# Mutations in a minibinder against a bacterial HIT domain-containing protein

The target was a bacterial HIT domain-containing protein.

Target sequence: MTCIFCQILARELPGEILYEDEDLGVIRDVNPEAPVHLLIIPKRHFDSMNSLDEKTAQIAAKMFLAAKKMAEAHGIQSGYKVLINNGMGAGQQVRHLHMHLMGGWERRQGRR

Starting binder sequence: SFLDYLSPDDRALYRRFERDGPRMKSQAERIKRLWERIVAVGRAHPELKAEVLEAFRRLGRFLYEELGMSYAEMSRLLVALQ

Predicted structure:
């Protein structure tokens, strides 16, 4: 197994797992593009959305619910983006399905 | 040890990284190239792959948490090591 996300979620490589259940884990992106930038990653290896079928598609719903939970936990529920870069042509650089959760741009502008 | 296959300069750099990884951000490119050479040793000497992977497990967080190595860069190193 040579996938970095599989190894982090299996604790074979170090990584800060912020949330975990039996189906997925959530880690911080190490090169953030937003004040909050998390990666929501299925524990089962799928190369991309192209590897999903009707029997495995339910992972997508779990990923959306994890994004909602994490947005609340990180104080960005008022505005966040979710993004999947699907395939190398769209900028996918690790061949393991993952969803970016990004937000927090308003936290620097005079929170009260 | 894979250290025996490194130049004296690379061995010294590895020992510094082992001690001071969080404080070596100014040397990030040297450290990234060092890890490419360590992976090359593990690829060339299959009996050392477990030792190289264990070093990754022990020190890998400093590569991406402190030195800014992306998950894509880390993934390429792991694929190269097998």
């Amino acid at each position: 197994m040579t996938c970095i996300f599989c190894q982090i979620l299996a604790r074979e490589l170090p990584g800060e797992i912020l949330y975990e259940d039996e189906d997925l884990g959530v880690i911080r992106d190490v090169n953030p593009e937003a004040p909050v930038h998390l990666l929501i990653i299925p524990k089962r290896h799928f190369d991309s959305m192209n590897s999903l079928d009707e029997k495995t598609a339910q992972i997508a719903a779990k990923m959306f619910l994890a994004a909602k939970k994490m947005a609340e936990a990180h104080g960005i529920q008022s505005g966040y983006k979710v993004l999947i870069n699907n395939g190398m042509g769209a900028g996918q650089q690790v061949r393991h399905l993952h969803m970016h959760l990004m937000g927090g741009w308003e936290r620097r502008q005079g929170r009260r | 040890s894979f250290l025996d296959y490194l130049s004296p300069d690379d061995r010294a750099l590895y020992r510094r990284f082992e001690r001071d990884g969080p404080r070596m951000k100014s040397q990030a490119e040297r450290i990234k190239r060092l890890w490419e050479r360590i992976v090359a040793v593990g690829r060339a000497h299959p009996e050392l792959k477990a030792e190289v992977l264990e070093a990754f497990r022990r020190l890998g967080r400093f590569l991406y948490e402190e030195l800014g190595m992306s998950y894509a860069e880390m993934s390429r190193l792991l694929v190269a090591l097998q």

All structures, and all gains, losses and neutral effects on binding, were computed rather than measured.

## Binder helix 4 and the target's nonpolar patch

The first design carried Met74→Tyr in binder helix 4, where the methionine rested against target Ile4. Following this mutation, predicted binding was reduced, and the starting sequence remained the working design. The variant could not be placed reliably on the target, possibly because a rigid ring fitted poorly where a flexible chain had been.

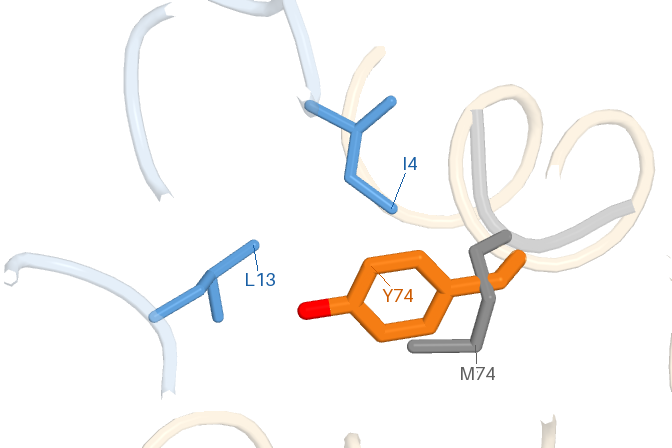
Met74→Tyr overlaid on the earlier design's pose, with the old side chain in gray, the new one in orange, and target Ile4 and Leu13 in blue. Only one of the repeated predictions is pictured each time, with dashes for its possible hydrogen bonds; the text goes by what most predictions agree on, which may be fewer bonds.

Tyr71→Met replaced a helix 4 ring that lay against target Ile4, Phe5, Ile8, Ile27, Val30 and Leu39. The computed result was a probable loss in affinity, and the mutation was dropped. No well-defined complex emerged, suggesting that methionine, although hydrophobic, could not cover this broad nonpolar patch as the ring had.

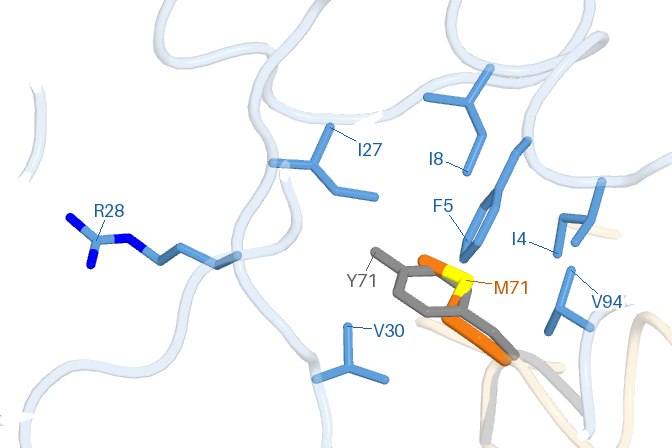
Tyr71→Met among target Ile4, Phe5, Ile8, Ile27, Arg28, Val30 and Val94.

## Binder helices 2 and 3 and the loop around target Leu13

Trp35→Phe altered a helix 2 residue with no consistent target contact. Judged against the working design, it conferred improved predicted binding and was carried forward. Phenylalanine made no consistent contact either, so the contacts did not explain the gain.

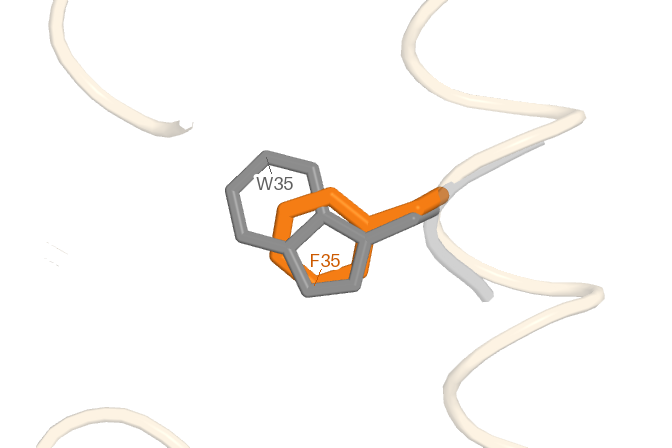
Trp35→Phe, with no target residue near enough to be drawn.

Tyr64→Val removed a helix 3 side chain that touched target Pro14 and Val30 and hydrogen-bonded to the Pro14 backbone. In this variant, modelled recognition of the target was poorer, so tyrosine stayed. The binding mode became uncertain, plausibly because valine had neither the reach of the ring nor its hydroxyl group.

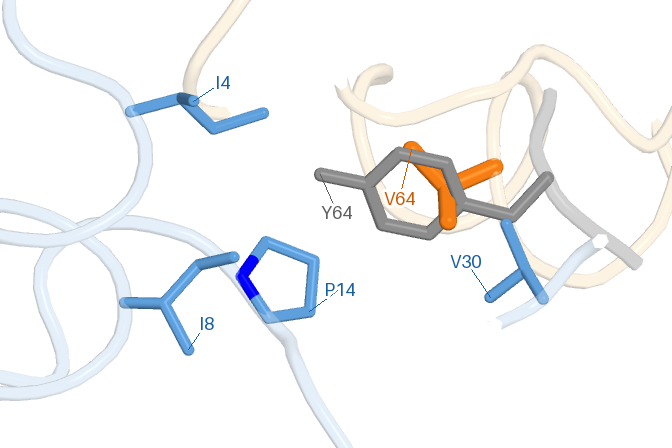
Tyr64→Val beside target Ile4, Ile8, Pro14 and Val30.

Arg57→Lys exchanged one long, positive side chain for another at a helix 3 position touching target Glu12. The lysine form was predicted to grip the target about as tightly and was not adopted. Lysine kept the Glu12 contact, consistent with the similar reach of the two residues.

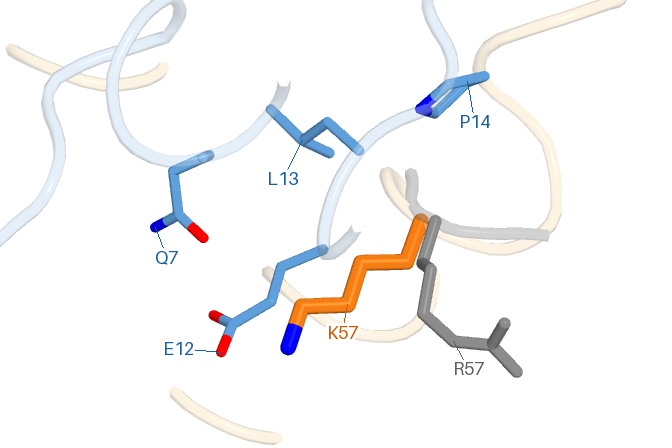
Arg57→Lys near target Gln7, Glu12, Leu13 and Pro14.

Phe56→Lys introduced a charge in helix 3, where the ring had only grazed target Leu13 and Pro14. Following this mutation, predicted binding was greatly enhanced, and Lys56 joined Phe35 in the working design. The lysine hydrogen-bonded to target Gln7 and lay against Leu13, probably suiting this mixed surface by combining a polar tip with a hydrocarbon stem. Elsewhere, binder Phe35 now reached target Leu13. Target Glu12 gained a salt bridge with binder Lys49 and a contact with binder Leu53, while losing its contact with binder Arg57.

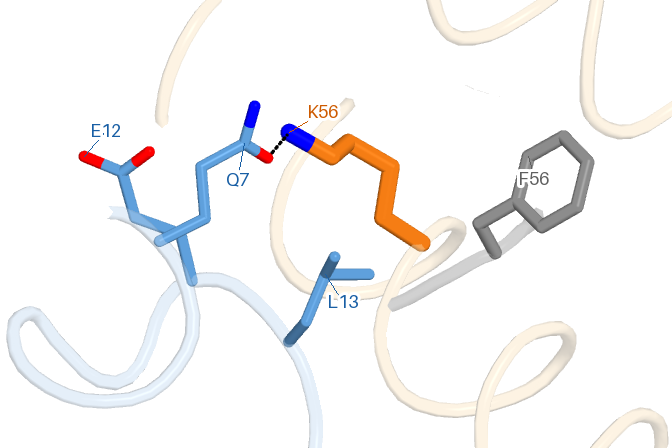
Phe56→Lys with target Gln7, Glu12 and Leu13.

## Binder positions facing the target's N-terminal region

Met74→Phe again replaced the helix 4 methionine that touched target Ile4. The estimate was a large loss in affinity, and methionine was retained. The ring reached target Ile4 and Leu13, but binder Lys49 lost its salt bridge to target Glu12, and binder Tyr71 lost contact with target Asp29. Together with the tyrosine result, this suggested that aromatic bulk here disturbed the wider interface.

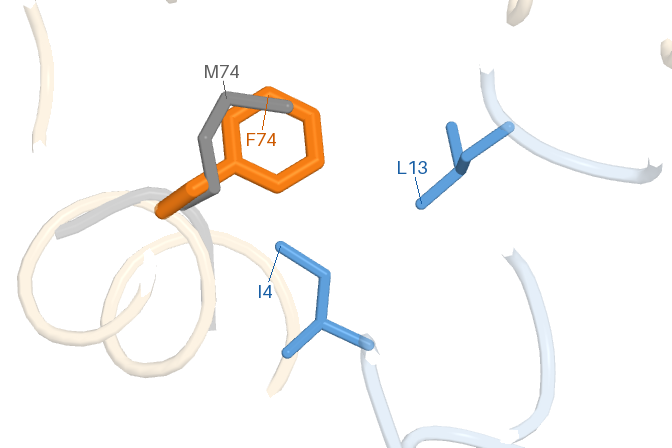
Met74→Phe beside target Ile4 and Leu13.

Leu78→Trp enlarged a helix 4 residue nestled against target Ile4, Gln7 and Leu13. Relative to the working design, it conferred sharply diminished predicted binding and was discarded. No dependable bound arrangement was found, and the indole may have been too large for the space that leucine filled.

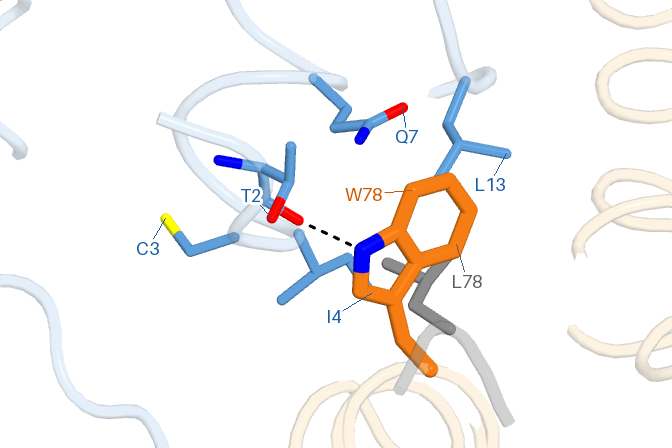
Leu78→Trp among target Thr2, Cys3, Ile4, Gln7 and Leu13.

Gln82→Asn shortened the binder's C-terminal residue, which hydrogen-bonded to target Thr2. In this variant, computed recognition was essentially intact, and the working design was left as it was. Asparagine only brushed Thr2, implying that the hydrogen bond contributed little, as is common at a mobile chain end.

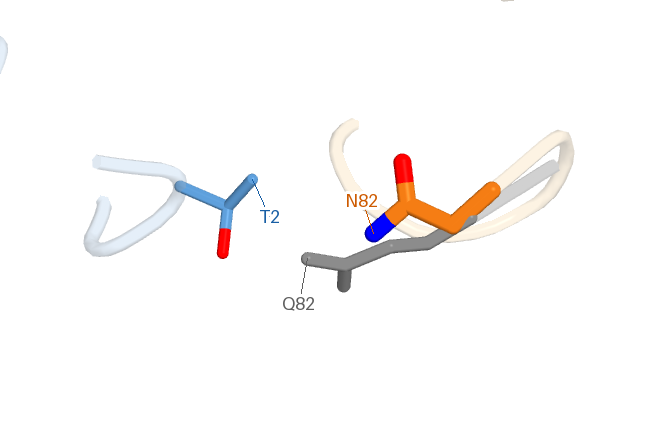
Gln82→Asn next to target Thr2.

Arg43→Phe replaced a helix 2 residue in marginal contact with target Thr2. The phenylalanine form was expected to hold the target less tightly and was set aside. The ring settled against Thr2, while binder Leu78 lost contact with target Leu13. A peripheral contact may have come at the expense of a more central one.

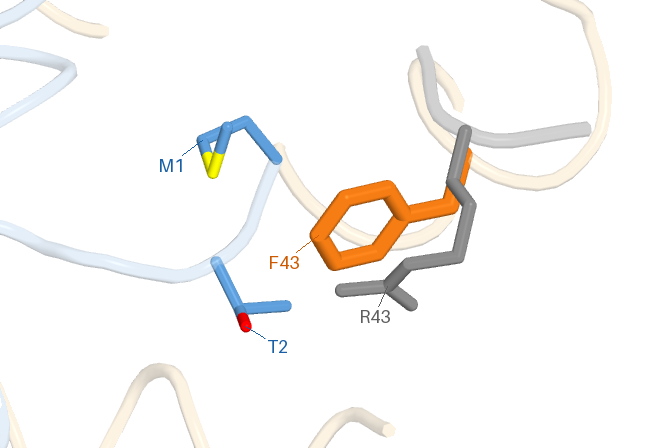
Arg43→Phe near target Met1 and Thr2.

Phe35→His changed the helix 2 ring that now rested on target Leu13. Following this mutation, modelled binding was greatly reduced, so phenylalanine was kept. The complex was no longer well defined. A smaller, polar imidazole was presumably a poor partner for the target leucine or for the binder's own nonpolar residues.

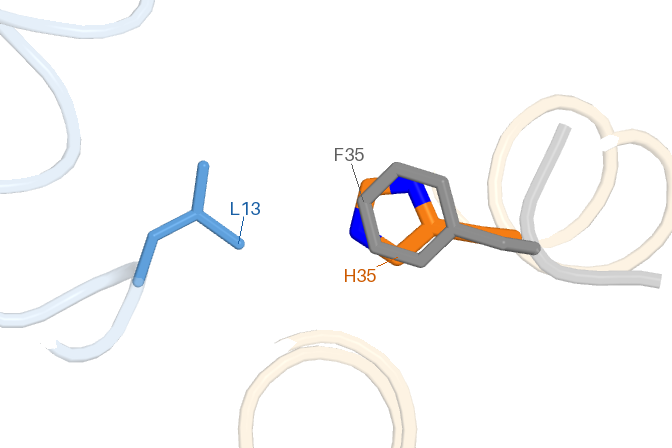
Phe35→His beside target Leu13.

Arg43→Lys preserved the charge of the helix 2 residue that skimmed target Thr2. The prediction pointed to a loss in affinity, and arginine stayed. Lysine made no persistent target contact. Because replacements with more contact and with less had both fared worse, the contacts at this position did not explain the preference for arginine.

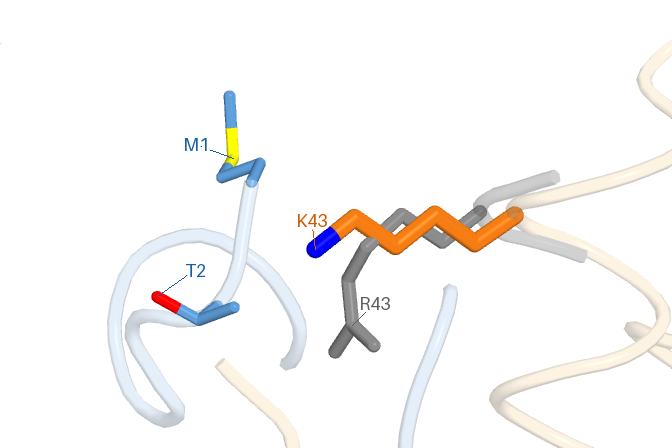
Arg43→Lys near target Met1 and Thr2.

Leu78→Gly removed the helix 4 side chain that met target Ile4, Gln7 and Leu13. Compared with the working design, it gave much weaker predicted binding and was rejected. The binder had no reliable placement, probably because glycine left a gap and loosened the helix. With tryptophan also disfavored, the site appeared to need a side chain of intermediate size.

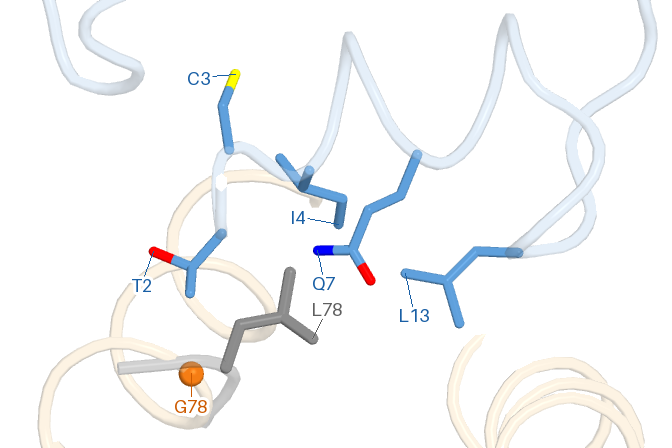
Leu78→Gly among target Thr2, Cys3, Ile4, Gln7 and Leu13.

## Contacts along target Arg11 to Pro14

Arg57→Phe replaced the helix 3 arginine, which by this stage hydrogen-bonded to the backbone of target Arg11. In this variant, predicted recognition was about the same, and the mutation was not carried forward. The ring lay along target Arg11, Glu12, Leu13 and Pro14, and this broader contact may have offset the lost hydrogen bond.

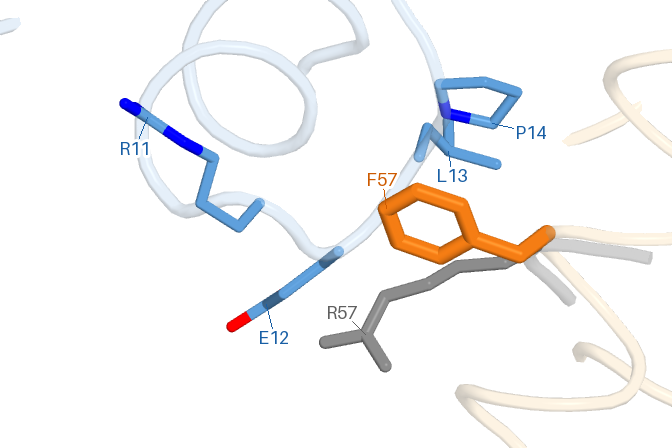
Arg57→Phe with target Arg11, Glu12, Leu13 and Pro14.

Arg57→Thr put a short, branched residue in place of the same partner of the target Arg11 backbone. The threonine form was computed to grip less tightly, so arginine remained. Threonine made only glancing contact with target Pro14. Since lysine and phenylalanine had been tolerated, reach seemed to matter more here than charge.

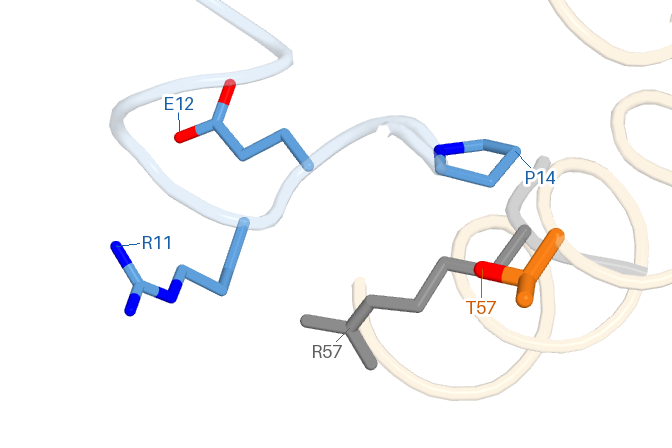
Arg57→Thr with target Arg11, Glu12 and Pro14.

Leu53→Ser placed a small polar residue in helix 3, where leucine had leaned on target Glu12. Following this mutation, predicted binding was enhanced, and Ser53 entered the working design. Serine still touched Glu12, which gained a salt bridge with binder Lys56 and a packing contact with binder Lys49. Binder Arg57 also reached target Leu13. Removing nonpolar bulk probably let the glutamate settle closer to the lysines.

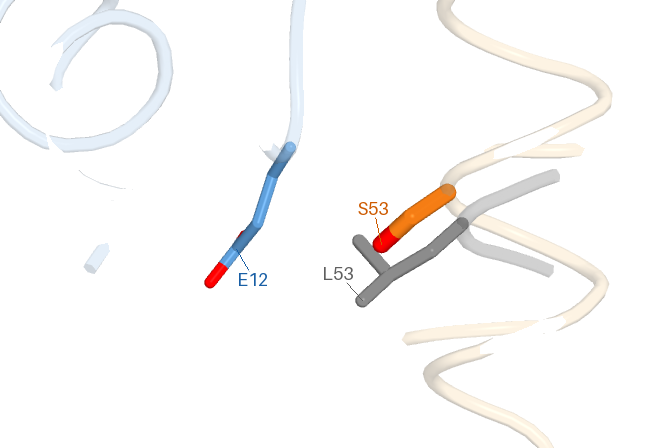
Leu53→Ser next to target Glu12.

Phe35→Leu substituted an aliphatic side chain for the helix 2 ring touching target Leu13. The calculation indicated a large drop in affinity, and phenylalanine was retained. Binder Leu35 had no stable target contact and binder Leu78 lost touch with target Leu13, although the backbone of binder Gly68 gained a hydrogen bond to target Asn31. Phenylalanine had now outperformed tryptophan, histidine and leucine, suggesting a need for a nonpolar ring of just that size.

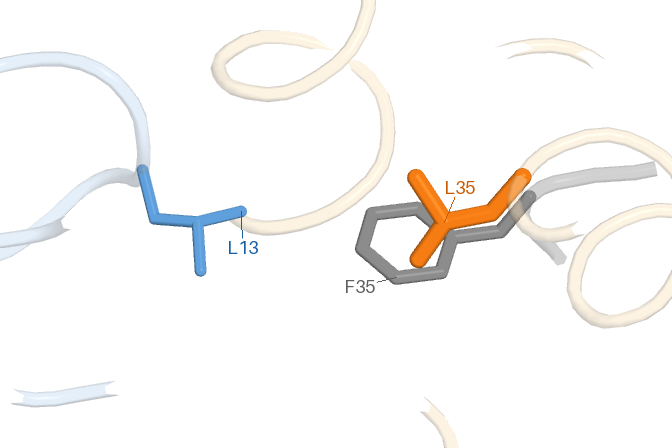
Phe35→Leu beside target Leu13.

Lys56→Ser shortened the helix 3 residue that hydrogen-bonded to target Gln7, formed a salt bridge with Glu12 and lay against Leu13. Judged against the working design, it conferred greatly diminished predicted binding and was not kept. Serine scarcely reached target Glu12, Leu13 and Pro14. Binder Ser53 also lost contact with target Glu12, as did binder Leu78 with target Leu13. Neither serine's polarity nor the original phenylalanine's bulk seemed able to replace a long chain with a charged tip.

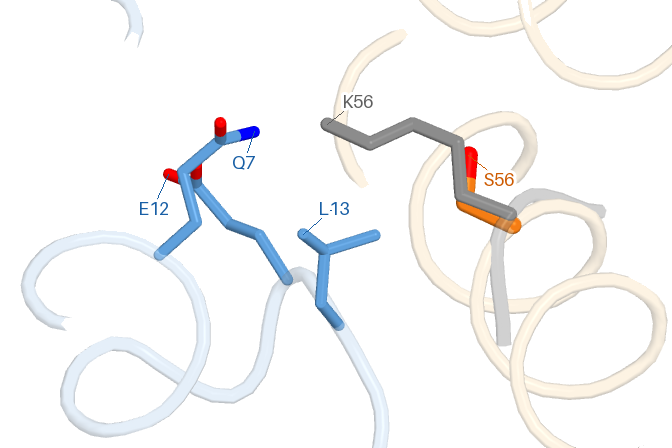
Lys56→Ser with target Gln7, Glu12 and Leu13.

## The interface as a whole

The best design carried Trp35→Phe + Leu53→Ser + Phe56→Lys. It was predicted to bind far better than the starting sequence, through a confidently modelled interface.

Final binder sequence: SFLDYLSPDDRALYRRFERDGPRMKSQAERIKRLFERIVAVGRAHPELKAEVSEAKRRLGRFLYEELGMSYAEMSRLLVALQ

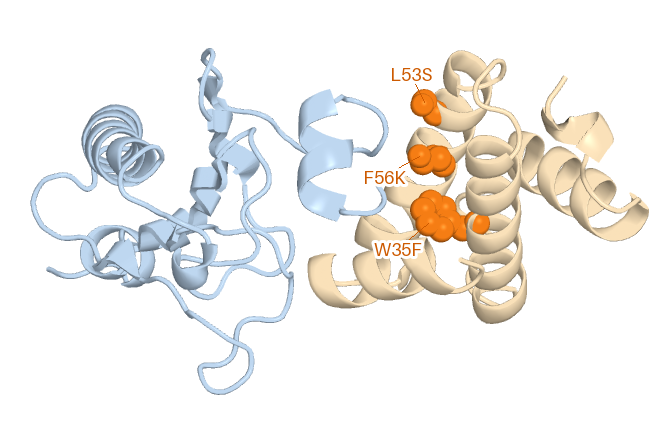
The final complex, with the target in pale blue, the binder in pale orange, and side chains that differ from the start as orange spheres.

The predictions favored a binder that covered the target's nonpolar patch with closely fitted side chains. Binder Tyr71 spanned the surface around target Ile4, Phe5 and Ile8, while binder Tyr64 met target Pro14 and Val30. Beside target Ile4, a flexible methionine was preferred at binder position 74 and a medium-sized leucine at 78.

Around target Gln7, Glu12 and Leu13, they favored a long, positive residue at binder position 56, a small polar one at 53 and phenylalanine at 35. Binder Lys49 added a salt bridge but was never varied. Position 57 accepted several side chains with sufficient reach, 82 tolerated shortening, and 43 preferred arginine for unclear reasons.

The predictions disfavored aromatic rings at binder position 74, extremes of size at 78, short side chains at 56 and 57, and the tested replacements of Phe35, Tyr64 and Tyr71. Added local contact did not improve predicted binding when it came with the loss of Lys49's salt bridge to target Glu12 or Leu78's contact with target Leu13.